This site asks a binder to handle charge and grease side by side: an acidic patch gives way to strands of mixed polar and aliphatic residues, with a hydrophobic loop and a lysine-bearing helix completing the surface. The target is an N-acetyltransferase from Actinomycetes.

Target sequence: MTDDRFIIEHHPDELEYLLIDQEAEGGPAAIGEVTYISRDYGSAAPIRRILVHTGVREAYEGQGLASKLVRFVLDDSIAAGVTSVPVCPYIVSWVEKHPEYAEYTVAATADDKKAISEQ

The starting 90-residue minibinder: DNEKEFDRYVKEVFKIIKRMRKKTKDPKKRRKPKRLEIRLSFIKYEGDKEYKIIAKILKKALDAIKKNPENAFEIIKYYLDEMMDILLNQ

Modelled complex:
Amino acid sequence: MTDDRFIIEHHPDELEYLLIDQEAEGGPAAIGEVTYISRDYGSAAPIRRILVHTGVREAYEGQGLASKLVRFVLDDSIAAGVTSVPVCPYIVSWVEKHPEYAEYTVAATADDKKAISEQ
Amino acid sequence: DNEKEFDRYVKEVFKIIKRMRKKTKDPKKRRKPKRLEIRLSFIKYEGDKEYKIIAKILKKALDAIKKNPENAFEIIKYYLDEMMDILLNQ
Repeated sequence: MTDDRFIIEHHPDELEYLLIDQEAEGGPAAIGEVTYISRDYGSAAPIRRILVHTGVREAYEGQGLASKLVRFVLDDSIAAGVTSVPVCPYIVSWVEKHPEYAEYTVAATADDKKAISEQ
Repeated sequence: DNEKEFDRYVKEVFKIIKRMRKKTKDPKKRRKPKRLEIRLSFIKYEGDKEYKIIAKILKKALDAIKKNPENAFEIIKYYLDEMMDILLNQ
């Protein structure tokens, strides 16, 4: 048995990261997601990845999967050189509890929230 | 009771938007309902500031979709614009 049951896929063309249960009934299924938008405010500043939504299906709650998903998203964003902007309350709280990630995130501004409304 | 209805209506609109995305494999056609999904996520987290009026608007959207399901995308977009205006222009 591999320990790859729960994997995370980044789908930038869909503005999301998907949490996949590879052993779900009926075949691999997305059971959670992080949704974001990207903003580029200029060449001198890193791209901002504004983290709008985190969700895990209710049946999968209580297994640390949302935390696994958020950690992957932040690690992947760090590797990509983008600045993460938590808006989703789950991610805001998560970063407060994991201060080693704080230097790679910034608080959402009014402009970030306006960018969400312009979608 | 309005708070429970707010939560329920948000979930119902999410389901409608996700079904729109599942009906096509064209990335450009999938992107349009994804943008609605992004705005609804913001409403979910910020809408409790005005949940009574937001729930009424969500219900109007759901009732309008029942009447004209083929126009669901434009109906949701219209009412999301109204809800965003309420939440960002307070």

However believable they look, all structures and binding effects here are computed, not measured. Each design is made from the best one so far, called the parent.

The first design combines R30->K, R31->G and F42->R in binder helix 2. R30 forms a salt bridge with target E14, R31 hydrogen-bonds to the backbone of target D13, and F42 lies against target K113 and I116. I'd call this set a heavy loser for predicted binding. No reliable bound arrangement emerges, so no single mutation can be blamed, though glycine may loosen the helix and arginine may suit a greasy spot poorly.

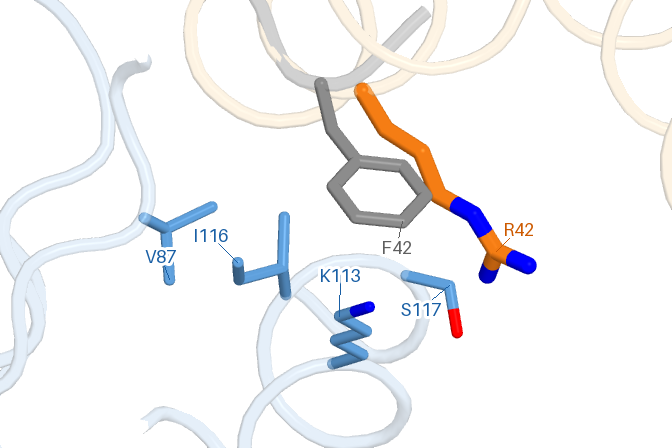
F42->R, with the old side chain in gray, the new in orange, and target V87, K113, I116 and S117 in blue. Here and below, any dashes link polar atoms that lie close in one sampled model; the text counts only contacts that most of the models share.

Next is S41->Y, where the binder's serine rests against target H53. In comparison to the parent, this binder shows a large gain in predicted affinity, and it becomes the parent. Y41 both lies against H53 and hydrogen-bonds to it, and binder F42 now reaches target V87. The ring probably covers the histidine better than serine can, outweighing the loss of salt bridges to target E33 and E16.

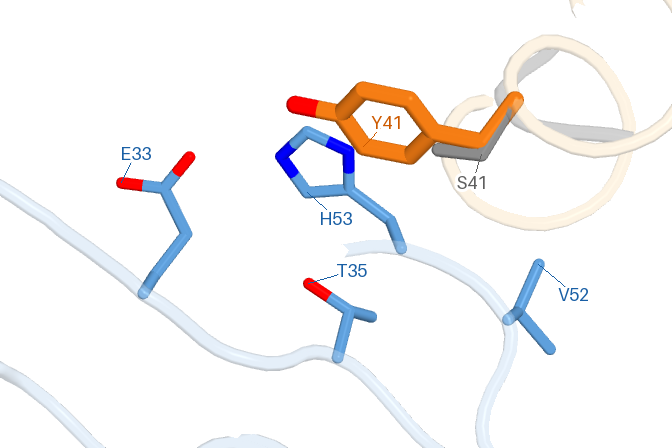
S41->Y beside target E33, T35, V52 and H53.

I38->N alters a helix 2 residue nestled among target L15, T35, I37 and V52. After this mutation, the binder is expected to lose much of its affinity. N38 still touches V52 and hydrogen-bonds to target T35 and the Y36 backbone, but those bonds probably cannot repay stripping water from an amide on a largely nonpolar patch.

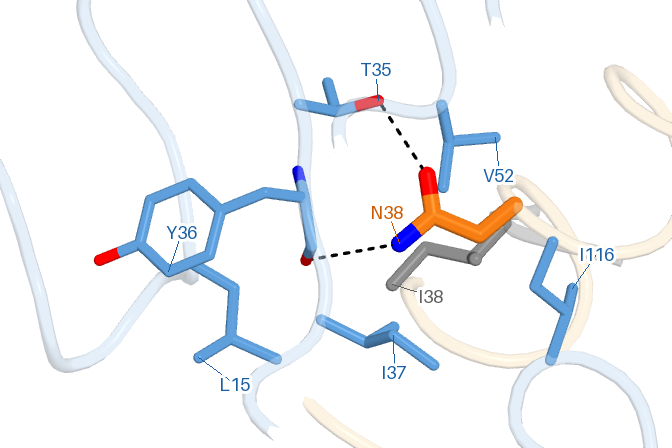
I38->N among target L15, T35, Y36, I37 and V52.

F42->A removes the binder ring that meets target V87, K113 and I116. I'd call it a loser for modelled binding. A42 only grazes I116, and binder R39 and M84 lose touch with that residue, suggesting that this spot needs filling.

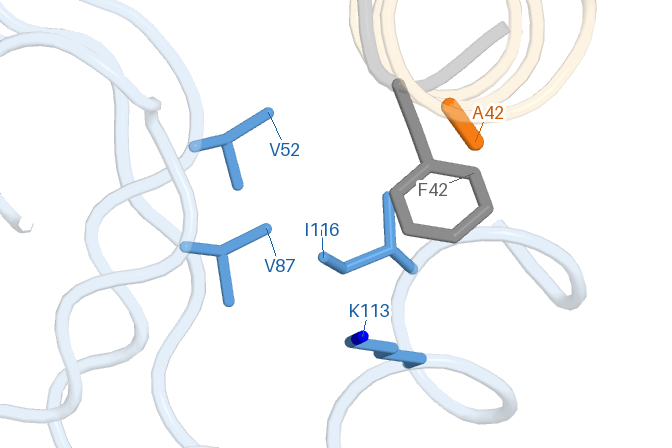
F42->A facing target V52, V87, K113 and I116.

R35->A shortens a helix 2 arginine that leans on target Q119. Compared with the parent, the binder gains predicted affinity, and A35 is carried forward. Alanine still touches Q119, and the contacts do not explain the gain. Its strong preference for helices may contribute.

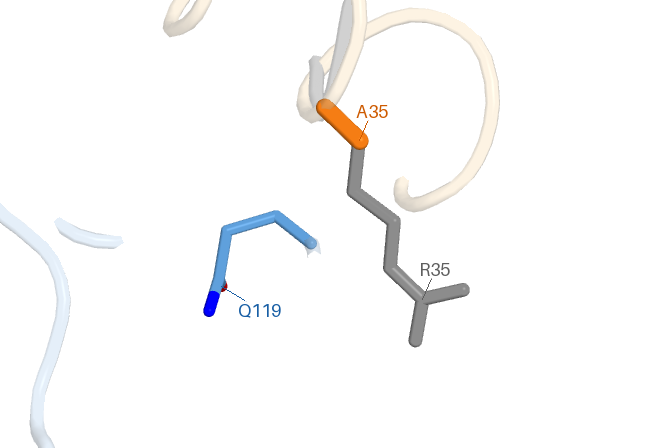
R35->A next to target Q119.

P27->K, I38->M and L88->F come together. Binder P27, in helix 2, has no lasting partner, I38 sits on target T35, I37 and V52, and L88, in helix 4, touches target K113. After these mutations, computed affinity falls far below the parent's. K27 pairs with target D13 and F88 adds target K114, but M38 lets go of T35, and binder R21 loses its salt bridge to target E14. The helix may seat less well, though the cause is not isolated.

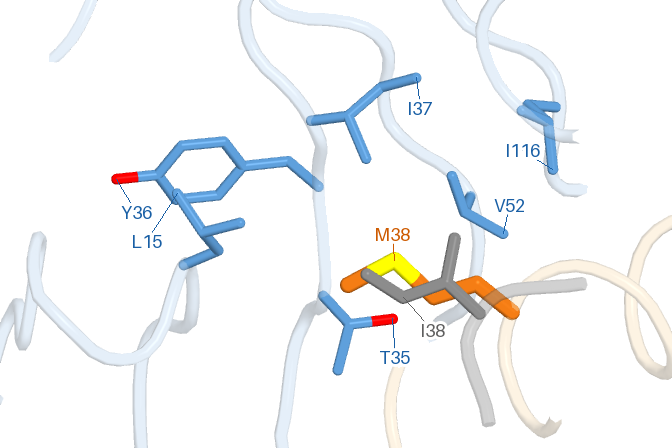
I38->M with target L15, T35, I37 and V52.

Another design joins P27->K, R39->M and N68->D. Binder R39 hydrogen-bonds to the backbone of target S117, while P27 and loop residue N68 make no stable contact. I'd call the combination a loser for predicted binding. K27 again pairs with target D13, M39 lies against target I116 and S117, and D68 remains unengaged. These contacts leave the loss unexplained.

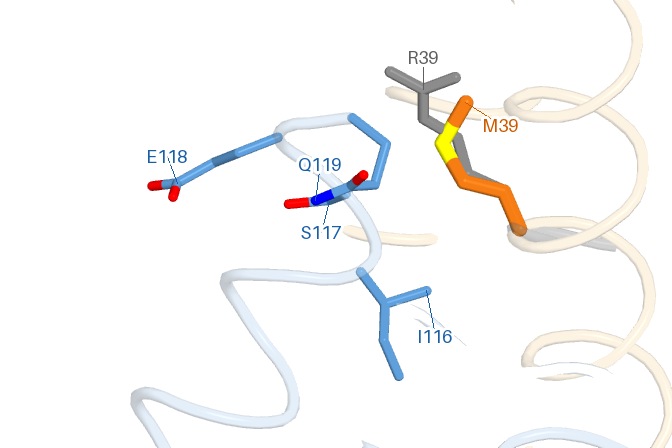
R39->M near target I116, S117, E118 and Q119.

R31->I, I38->M and F42->Y all fall in binder helix 2. On the target, R31 engages L15 and the D13 backbone, I38 covers T35, I37 and V52, and F42 meets V87, K113 and I116. Relative to the parent, this binder shows a steep loss of modelled affinity. I31 keeps only L15, M38 spreads onto target Y36, and Y42 retains the phenylalanine's partners. Having appeared in two large losses, methionine is a suspect.

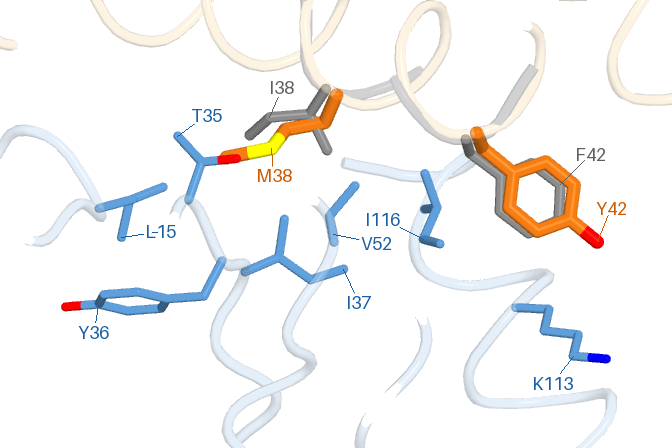
I38->M and F42->Y against target T35, Y36, I37, V52, K113 and I116.

I38->M now comes alone, replacing the isoleucine on target T35, I37 and V52. After this mutation, the binder is predicted to bind far more weakly. M38 trades T35 for target Y36 and keeps the other two. This change could by itself account for both earlier losses that included it. Taken with the asparagine result, it suggests that the patch wants a compact, branched shape as well as hydrophobicity.

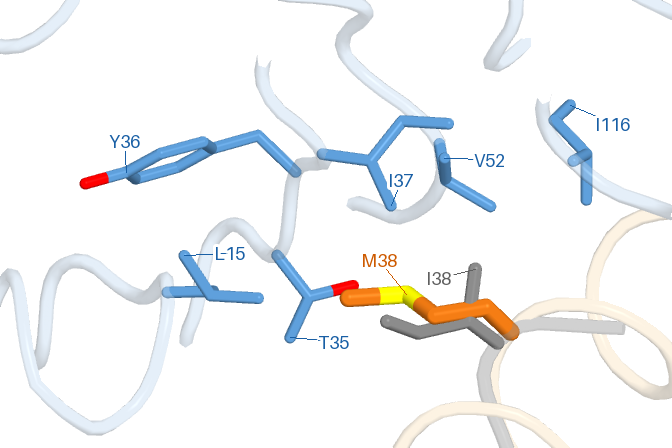
I38->M over target T35, Y36, I37 and V52.

R39->M, F42->Y and E46->Y run along binder helix 2. R39 bonds to the target's S117 backbone, F42 contacts target V87, K113 and I116, and E46 has no regular partner. I'd call this trio a winner for predicted binding, and all three enter the parent. M39 lies on I116 and S117, Y42 keeps V87 and I116, and Y46 covers V87 and target P89 while hydrogen-bonding to the V87 backbone. That added grip on the loop is a plausible reason, but no design separates the three mutations.

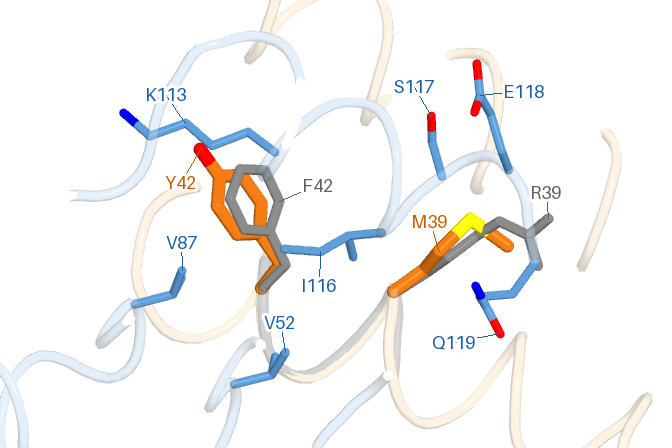
F42->Y and R39->M with target V87, K113, I116 and S117.

K34->S replaces a helix 2 lysine that forms a salt bridge with target E16, hydrogen-bonds to the target's E14 backbone and lies along target L15. In comparison to the parent, the binder shows a large loss of computed affinity. Its placement on the target becomes uncertain, so no new contacts can be read. Serine presumably lacks the reach and charge needed here.

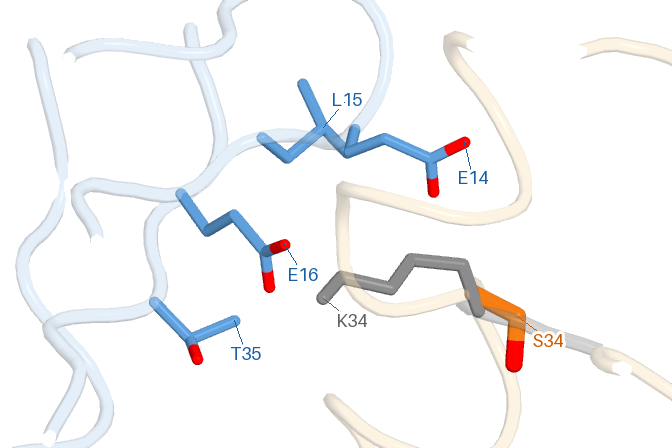
K34->S, overlaid on the parent's pose, with target E14, L15, E16 and T35.

K77->H changes a binder helix 4 residue with no persistent target contact. After this mutation, the binder is expected to roughly match the parent in affinity, and the parent stays. H77 finds no partner either, probably because it is too far away.

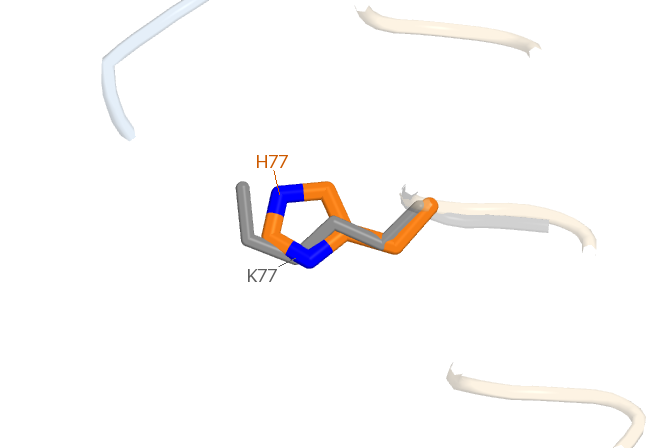
K77->H, with no target residue close enough to draw.

E50->N removes a charge from a binder loop position that does not steadily engage the target. I'd call it neutral for predicted binding, and it is not kept. N50 is likewise unengaged, so this charge seems to matter little.

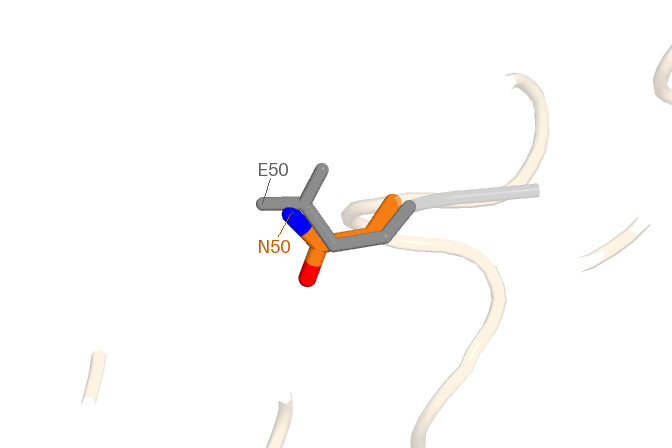
E50->N, with no target residue within drawing range.

Y42->I swaps the binder ring on target V87 and I116 for a branched aliphatic group. Against the parent, this binder shows a sharp drop in predicted affinity. I42 keeps I116 but touches target V52 instead of V87. Alanine also lost V87, so spanning the gap to that loop may take an aromatic ring.

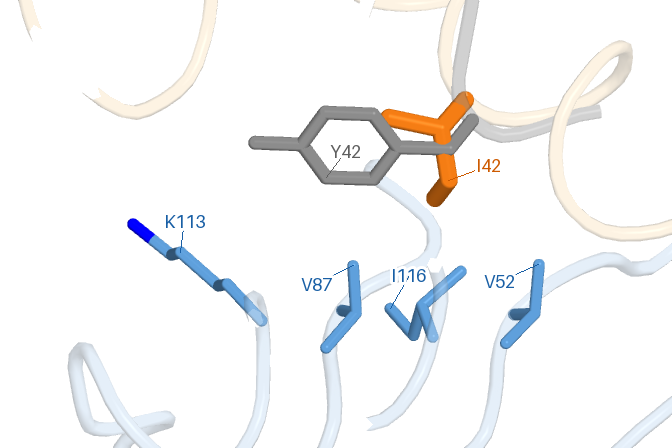
Y42->I amid target V52, V87, K113 and I116.

P27->K, D63->K and I76->A change binder helices 2, 3 and 4, at positions without stable target contacts. After these mutations, modelled affinity falls below the parent's. Only K27 gains a partner, target D13, a salt bridge that has accompanied a loss each time, though never tested alone. Trimming I76 might weaken the binder's own fold, but the interface contacts offer no explanation.

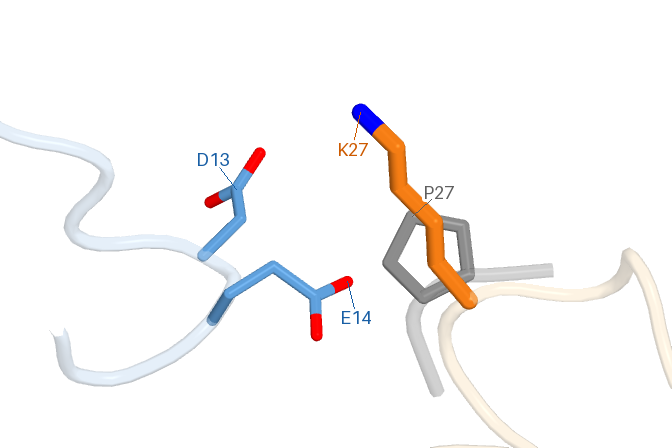
P27->K beside target D13 and E14.

R31->I, I38->M and L88->F are combined next. Binder R31 touches target L15, I38 sits on target T35, I37 and V52, and L88 meets target K113. I'd call this set a big loser for predicted binding. I31 merely brushes target D13, while M38 adds target Y36 and F88 adds target K114. Methionine is again the likely liability, given its effect alone, and touching more residues need not mean fitting better.

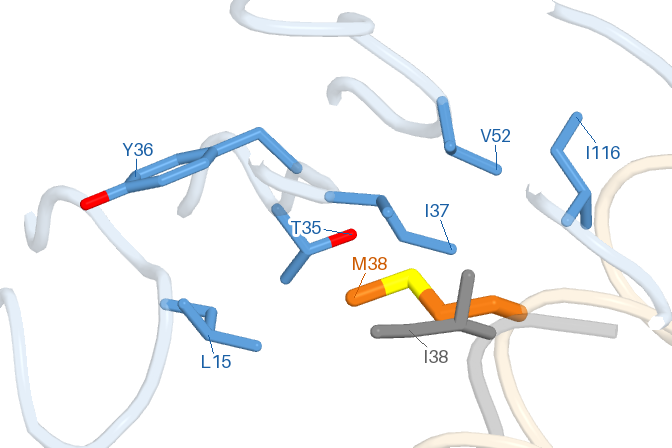
I38->M alongside target L15, T35, Y36, I37 and V52.

The best design carries S41->Y, R35->A, R39->M, F42->Y and E46->Y. It is predicted to bind far better than the start, with a confidently modelled interface.

Its sequence: DNEKEFDRYVKEVFKIIKRMRKKTKDPKKRRKPKALEIMLYYIKYYGDKEYKIIAKILKKALDAIKKNPENAFEIIKYYLDEMMDILLNQ

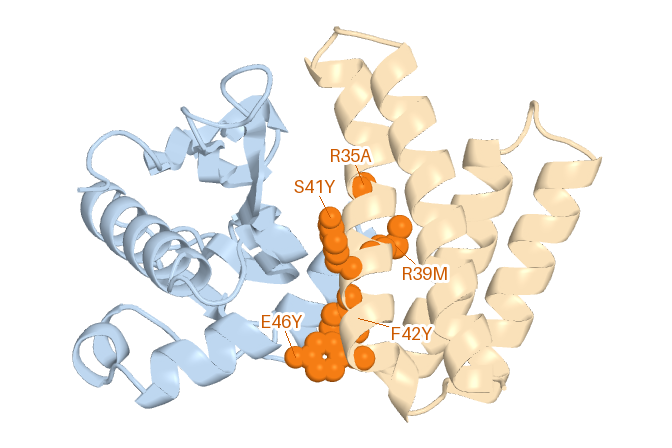
The whole final complex, with the target in pale blue, the binder in pale orange and side chains that differ from the start as orange spheres.

The predictions favor a binder that lays helix 2 across the site, basic at one end and aromatic at the other. At the acidic patch, they favor a long, positive side chain at binder position 34 to reach target E16, with binder R21 and R30 pairing with target E14. In the middle, they favor isoleucine at 38 on target T35, I37 and V52, and tyrosine at 41 on target H53, which the unvaried binder Y45 also engages. Position 42 appears to need an aromatic ring between target V87 and I116. Methionine at 39 and tyrosines at 42 and 46 are favored as a group, and alanine is preferred to arginine at 35.

The predictions argue against a polar or long, flexible residue at 38, shortening K34, and removing the ring at 42. Added contacts from binder positions 27 and 88 do not rescue the combinations that carry them, and the mutations at 50 and 77, outside the interface, leave predicted binding about where it was.